The target is a transcriptional regulator from Bacilli, possibly a single domain of it.

Target sequence: MQGDGTLKKRYDYLDNEEQVLEKKVQEMQARLDFLRFKKWYYKTSVEAGTEAIHFTPGTNFVDPTTHDQYKEKLRETSDIHDLIDL

Starting nanobody, numbered sequentially like the target: QVQLVESGGGPVEAGGSLRLSCAASGRTSSSYVMAWFRQAPGKEREFLSVLLVSVGLSSIADSVKGRFTMSRDPAKITVYLQMNGLKPEDTAVYYCAARRVGYYYPASDPEKYDDWGQGTQVTVSS

In silico complex, binder last:
Amino acid sequence: MQGDGTLKKRYDYLDNEEQVLEKKVQEMQARLDFLRFKKWYYKTSVEAGTEAIHFTPGTNFVDPTTHDQYKEKLRETSDIHDLIDL
Amino acid sequence: QVQLVESGGGPVEAGGSLRLSCAASGRTSSSYVMAWFRQAPGKEREFLSVLLVSVGLSSIADSVKGRFTMSRDPAKITVYLQMNGLKPEDTAVYYCAARRVGYYYPASDPEKYDDWGQGTQVTVSS
Repeated sequence: MQGDGTLKKRYDYLDNEEQVLEKKVQEMQARLDFLRFKKWYYKTSVEAGTEAIHFTPGTNFVDPTTHDQYKEKLRETSDIHDLIDL
Repeated sequence: QVQLVESGGGPVEAGGSLRLSCAASGRTSSSYVMAWFRQAPGKEREFLSVLLVSVGLSSIADSVKGRFTMSRDPAKITVYLQMNGLKPEDTAVYYCAARRVGYYYPASDPEKYDDWGQGTQVTVSS
């Protein structure tokens, strides 16, 4: 970069790149969080011997509160791998 | 080993309700699965329901879905089977069973449960 006349432009470029990168990090974290929820879902299904512990009663559909149940257990857990690993 | 004691059985009129209890004692932990089975005379034990202690979630077998519910007292090692709309075909000895969590054990396989209660008789009259 050449001279002081371009300083604001150089800052603005880096500021934009930071925002793009922050968004990518947030997207990756969301994917990891969802994967961890799925690990808990199938871990508990394996432990019970059936996926049906997660269904709305009387249906074969996953209960809409299942993710909230996971988040409650996650708040109670000091090591996430105790919660999600077999 | 866990000791299991069922209670709450007895005679009931068709269409009635009963609540069975299973109190667990001994070496208990959150690493347990609790289940209800029943056995009618001359028949094999029938799986009714399963509860995973660590999360307090349960499932009911299709044959009694909509009529039976399994639950747990979160403060105690006690599980319940609420039975509504009882029919003469529900007449059986009802058993509580427990096992440690396992990786490849179907919930419905009675041979995979290590601890069993004595059973409680439910008799549904017409």

All structures and changes in binding are computed, not measured.

## Candidate 1

Two changes are made to the binder's CDR2 loop, leucine 57 to asparagine and serine 59 to alanine, and predicted binding improves. Leu57 packs against target Ile53 and Gln69. Asn57 keeps the Ile53 contact, while its amide allows hydrogen bonds to the Ile53 backbone and to Gln69. Ala59, like serine, rests on target Ala52 and Ile53, and binder Val55 gains contact with target Thr44. The hydrogen bonds plausibly help, although neither change is tested alone. This becomes the working design.

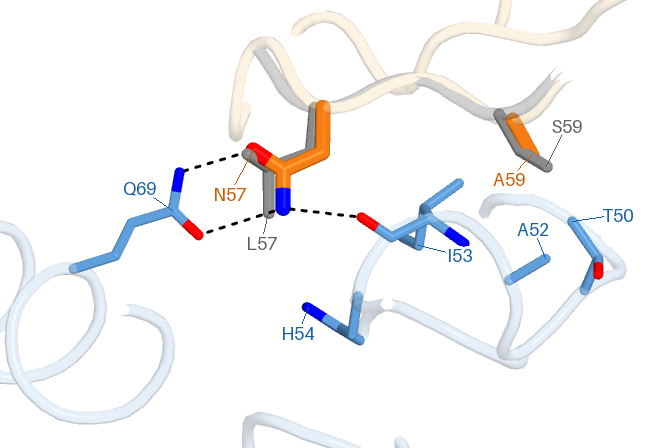
Leucine 57 to asparagine and serine 59 to alanine, with old side chains gray, new ones orange, and target residues including Ala52, Ile53 and Gln69 blue. Throughout, dashed lines are the polar contacts of just the one model drawn; the text follows the consensus of the predictions, so the two can differ.

## Candidate 2

The model suggests that valine 55 to isoleucine, in CDR2, enhances recognition of the target. Val55 packs against target Trp40 and Thr44. Ile55 keeps both, reaches target Lys73 and adds a backbone hydrogen bond to target Gln69. The extra carbon probably fills this site better, and the change is kept.

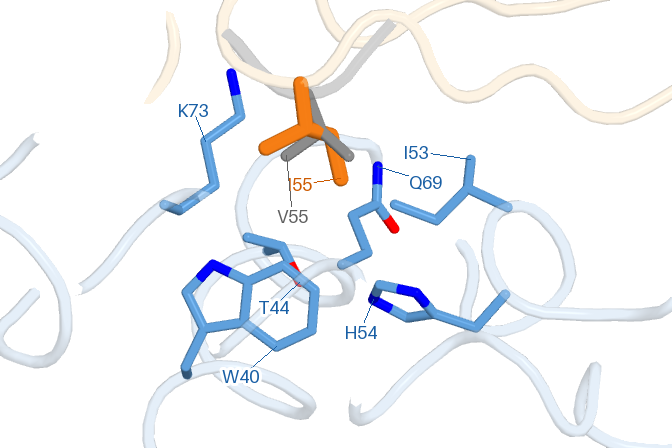
Valine 55 to isoleucine, with target Trp40, Thr44, Gln69 and Lys73.

## Candidate 3

With tyrosine 104 changed to phenylalanine in CDR3, the candidate is predicted to bind about as well as the working design. Neither ring contacts the target steadily, which may explain why the hydroxyl is dispensable here. Tyr104 stays.

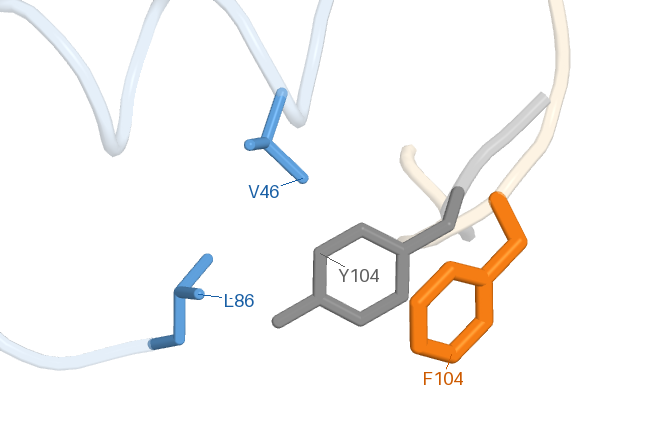
Tyrosine 104 to phenylalanine, with target Val46 and Leu86.

## Candidate 4

For asparagine 57 to leucine with valine 101 to arginine, in CDR3, the computed change in binding is a large decrease. Leu57 packs but loses asparagine's hydrogen bonds, and binder Ile55 loses its bond to target Gln69. Arg101 retains valine's packing on target Glu47 and adds a salt bridge to it, but lies near the like charge of target Lys43. Either change could be responsible, and both are discarded.

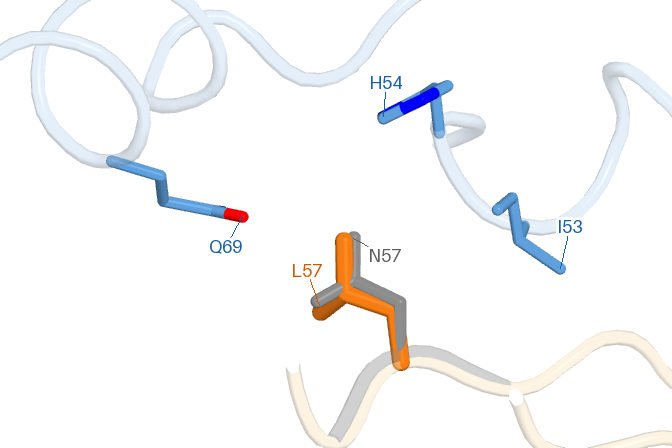
Asparagine 57 to leucine, with target Ile53, His54 and Gln69.

## Candidate 5

Relative to the working design, isoleucine 55 to valine with valine 101 to arginine greatly weakens the predicted association. Val55 gives up the contacts with target Lys73 and Gln69. Arg101 again pairs with target Glu47 close to Lys43. Its presence in two large losses suggests that repulsion or bulk outweighs the salt bridge, though it is never tested alone. Ile55 and Val101 stay.

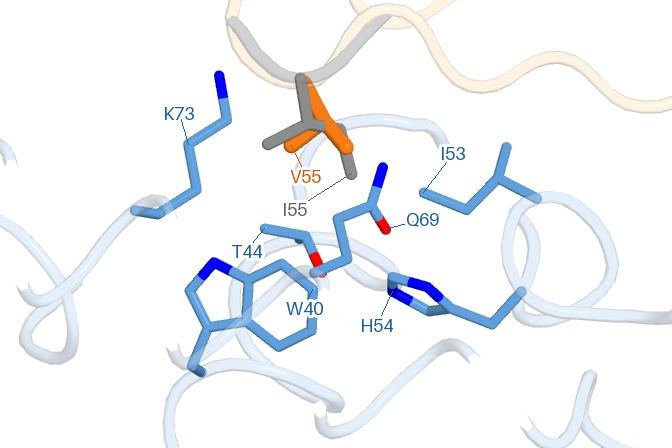
Isoleucine 55 to valine, with target Trp40, Thr44, Gln69 and Lys73.

## Candidate 6

Binding is examined for asparagine 57 to phenylalanine with valine 101 to asparagine, and the prediction is a large loss. The model cannot place this binder reliably, so its contacts are unknown. Phenylalanine cannot supply Asn57's side-chain hydrogen bonds, and Asn101 puts a polar group where valine packed on target Glu47. Either may matter; neither is kept.

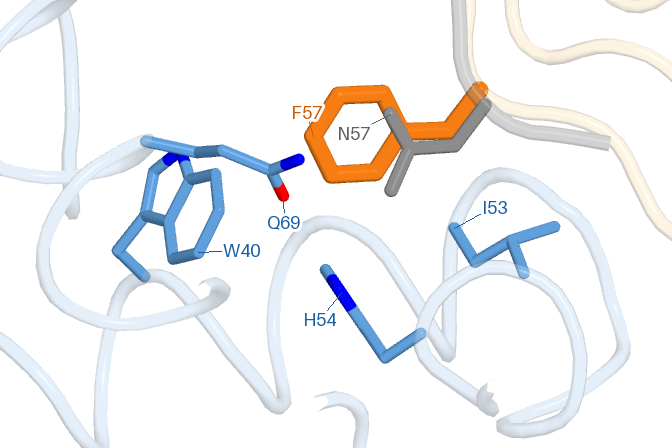
Asparagine 57 to phenylalanine, with target Trp40, Ile53, His54 and Gln69.

## Candidate 7

Serine 54 is changed to tyrosine and alanine 59 to lysine, both in CDR2, and predicted binding declines sharply. No dependable binding arrangement emerges. Ser54 forms a backbone hydrogen bond to target Lys73, and Ala59 sits against target Ala52 and Ile53, so larger residues may crowd either site. The working design stands.

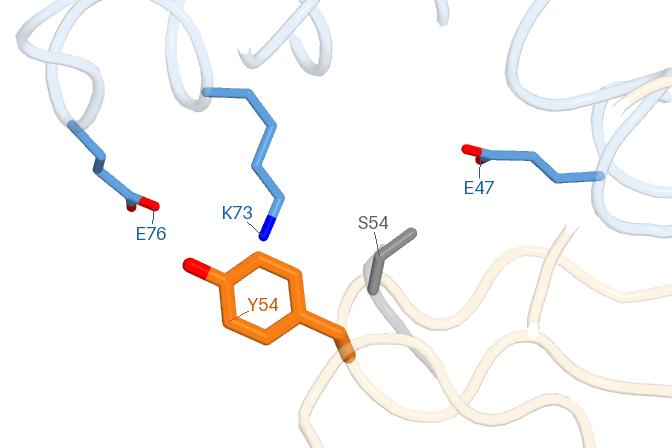
Serine 54 to tyrosine, overlaid on the earlier design's pose, with target Glu47, Lys73 and Glu76.

## Candidate 8

Modelling suggests that leucine 52 to isoleucine, in CDR2, severely hinders recognition. Leu52 packs on target Thr44, Glu47 and Ile53; isoleucine keeps the first two but trades Ile53 for Ala48. The residues are isomers, so shape is the likely cause: branching nearer the backbone appears to fit poorly. Leu52 stays.

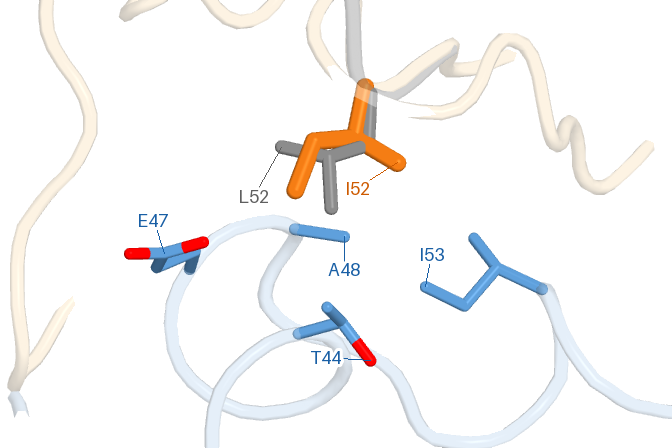
Leucine 52 to isoleucine, with target Thr44, Glu47, Ala48 and Ile53.

## Candidate 9

The candidate with arginine 99 changed to aspartate, in CDR3, is predicted to be a far weaker binder. Arg99 hydrogen-bonds to the backbone of target Glu47 and Ala48, where a helix ends. With aspartate, the binder's placement is uncertain. A short, negative side chain cannot donate those bonds and may repel Glu47. Arg99 is retained.

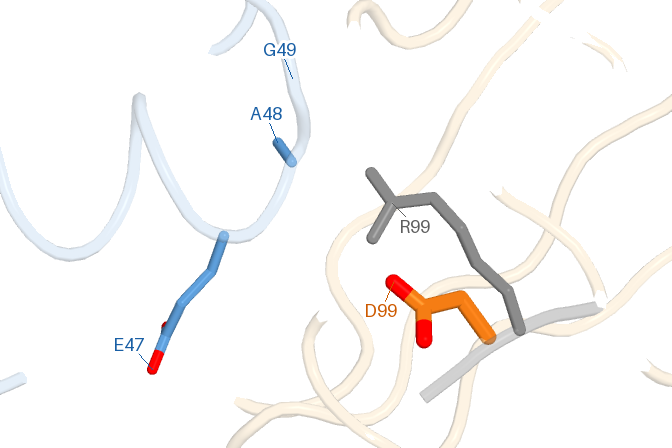
Arginine 99 to aspartate, with target Glu47, Ala48 and Gly49.

## Candidate 10

For valine 50 to glycine, in CDR2, with asparagine 57 to isoleucine, computed binding falls steeply. The model settles on no reliable complex. Val50 only grazes target Ala48, Thr50 and Ile53, but glycine could loosen the binder's own structure, while Ile57 lacks the hydrogen-bonding amide. The effects cannot be separated, and both changes are dropped.

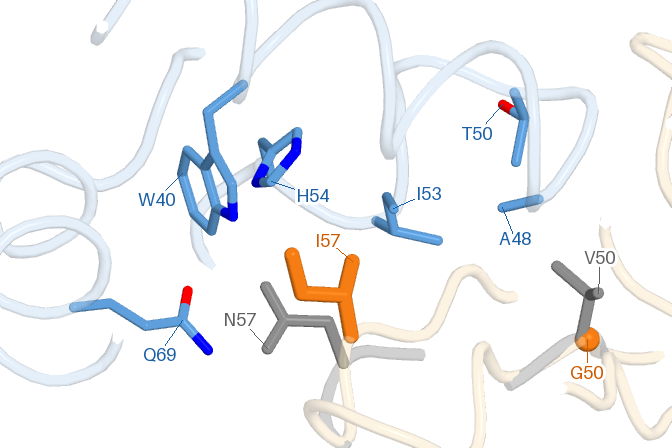
Valine 50 to glycine and asparagine 57 to isoleucine, overlaid on the earlier design's pose, with target Ala48, Thr50, Ile53 and Gln69.

## Candidate 11

Serine 58 to tyrosine in CDR2, with tyrosine 105 to arginine in CDR3, strengthens the predicted association. Ser58 only brushes target Ala52 and Ile53, whereas Tyr58 packs on target Pro57, a common pairing of aromatic and proline rings. Position 105 stays peripheral, with arginine lightly touching target Val46 and Ala48 as well as Gly49. Binder Asn57 gains a hydrogen bond to target His54, and binder Tyr104 now packs on target Gly49. Credit cannot yet be divided, and both changes enter the working design.

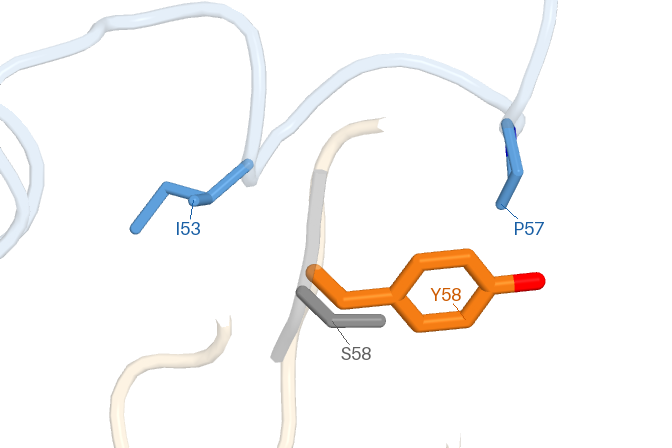
Serine 58 to tyrosine, with target Ile53 and Pro57.

## Candidate 12

Serine 54 to glutamine is examined with alanine 107 to serine, in CDR3, and the result is a large predicted loss. Gln54 keeps the backbone hydrogen bond to target Lys73, but neighbouring Ile55 stops packing on that lysine. Ser107 preserves alanine's packing and backbone bond with target Gly49 but loses target Thr50. Reduced packing at either site may contribute. Neither change is adopted.

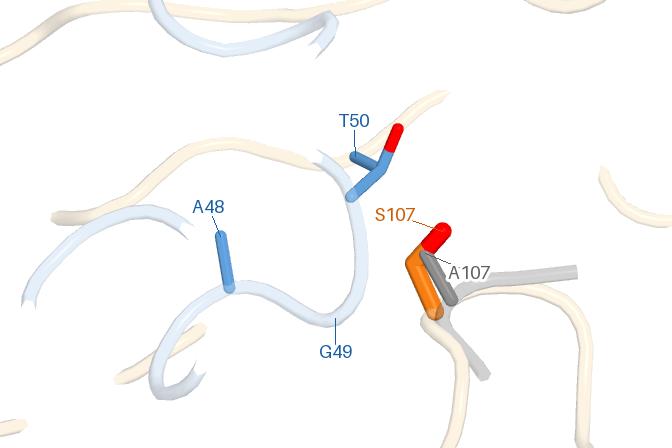
Alanine 107 to serine, with target Ala48, Gly49 and Thr50.

## Candidate 13

Asparagine 57 is changed to leucine and tyrosine 58 to methionine, and predicted binding declines. Leu57 packs on target Ile53 and Gln69 without asparagine's hydrogen bonds, and Met58 leaves target Pro57. Binder Ser54 and Ile55 also lose their backbone bonds to the target. New packing of binder Leu52 on target Ala48 apparently cannot compensate, and the working design stands.

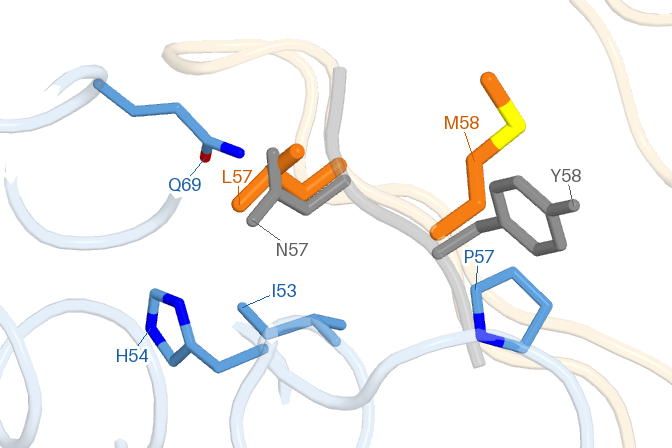
Asparagine 57 to leucine and tyrosine 58 to methionine, with target Ile53, His54, Pro57 and Gln69.

## Candidate 14

The model suggests that tyrosine 58 to lysine hinders recognition. Like serine and methionine, lysine misses target Pro57 and only skims Ala52 and Ile53. Binder Leu52 again gains target Ala48, while Ser54 loses its bond to target Lys73. This single change supports a role for the aromatic ring, perhaps also in positioning CDR2. Tyr58 stays.

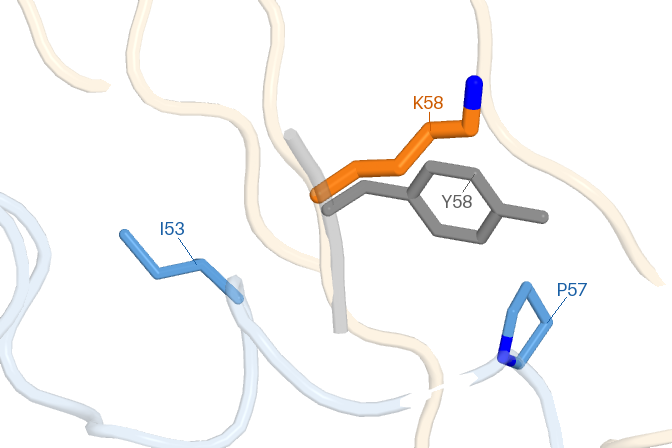
Tyrosine 58 to lysine, with target Ile53 and Pro57.

## Candidate 15

With leucine 52 changed to glutamine, the candidate is predicted to bind far more weakly than the working design. Gln52 still touches target Thr44 and hydrogen-bonds to Glu47, but no longer packs on Glu47 or Ile53. Isoleucine also lost Ile53, suggesting that this hydrophobic contact matters more than an added polar bond. Leu52 is retained.

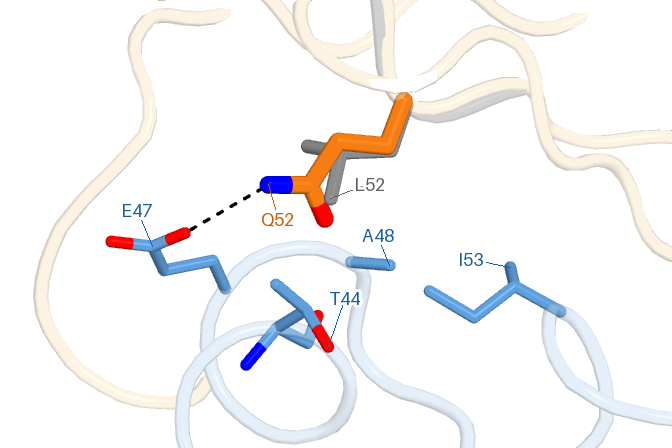
Leucine 52 to glutamine, with target Thr44, Glu47, Ala48 and Ile53.

## Candidate 16

For asparagine 57 to isoleucine with arginine 105 to valine, the computed change in binding is a large decrease. As with the earlier Ile57 candidate, no trustworthy pose is found. Since Arg105 touches the target only lightly, suspicion falls on position 57, though the pairing prevents a firm assignment. Both changes are discarded.

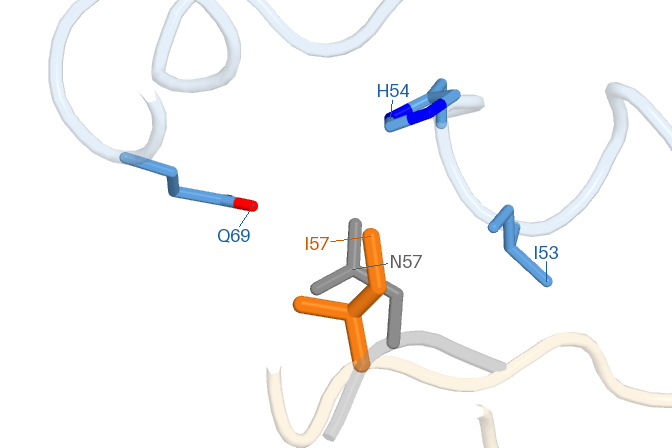
Asparagine 57 to isoleucine, with target Ile53, His54 and Gln69.

## Candidate 17

Serine 54 to methionine with asparagine 57 to leucine greatly weakens the predicted association. Met54 loses the backbone bond to target Lys73 and barely reaches it, while Leu57 again offers packing alone. Between them, binder Ile55 loses its packing on target Trp40 and its bond to Gln69, suggesting that the loop sits less well. Neither change is kept.

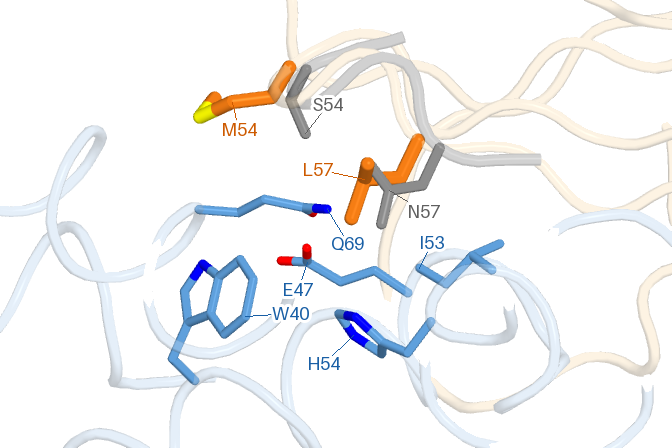
Serine 54 to methionine and asparagine 57 to leucine, with target Trp40, Ile53, His54 and Gln69.

## The final design

Candidate 11 is the best overall, carrying Ile55, Asn57, Tyr58, Ala59 and Arg105. It is predicted to bind far better than the starting nanobody, with moderate confidence in the modelled interface.

Final sequence: QVQLVESGGGPVEAGGSLRLSCAASGRTSSSYVMAWFRQAPGKEREFLSVLLVSIGNYAIADSVKGRFTMSRDPAKITVYLQMNGLKPEDTAVYYCAARRVGYYRPASDPEKYDDWGQGTQVTVSS

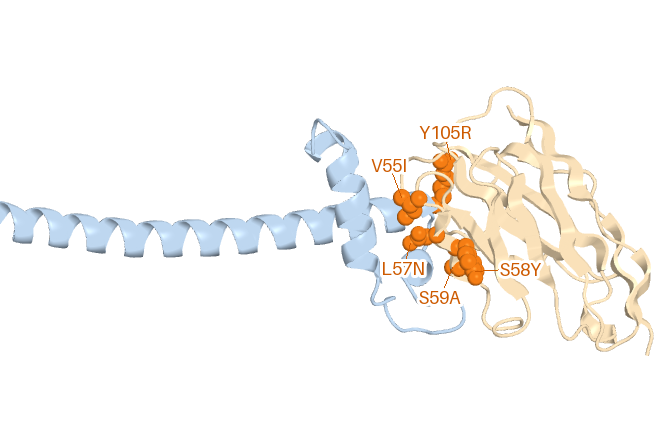
The final complex, with the target pale blue, the binder pale orange and side chains that differ from the start as orange spheres.

## What the target wants

The predictions favor a closely fitted CDR2: leucine at 52 against target Thr44, Glu47 and Ile53; isoleucine at 55 against Trp40, Thr44 and Lys73; asparagine at 57, hydrogen-bonding to Ile53, His54 and Gln69; and tyrosine at 58 on Pro57. In CDR3, they favor arginine at 99, bonding to the backbone of target Glu47 and Ala48. Small residues at binder positions 54 and 59, valine at 101 and alanine at 107 also appear preferable, although that evidence, like the evidence for Asn57, comes only from paired changes.

The predictions argue against isoleucine or glutamine at 52, flexible chains in place of the ring at 58 and a negative charge at 99. Less certainly, they disfavor hydrophobic residues at 57 and arginine at 101, near target Lys43. A new hydrogen bond or salt bridge appears to help only where the surrounding fit is preserved.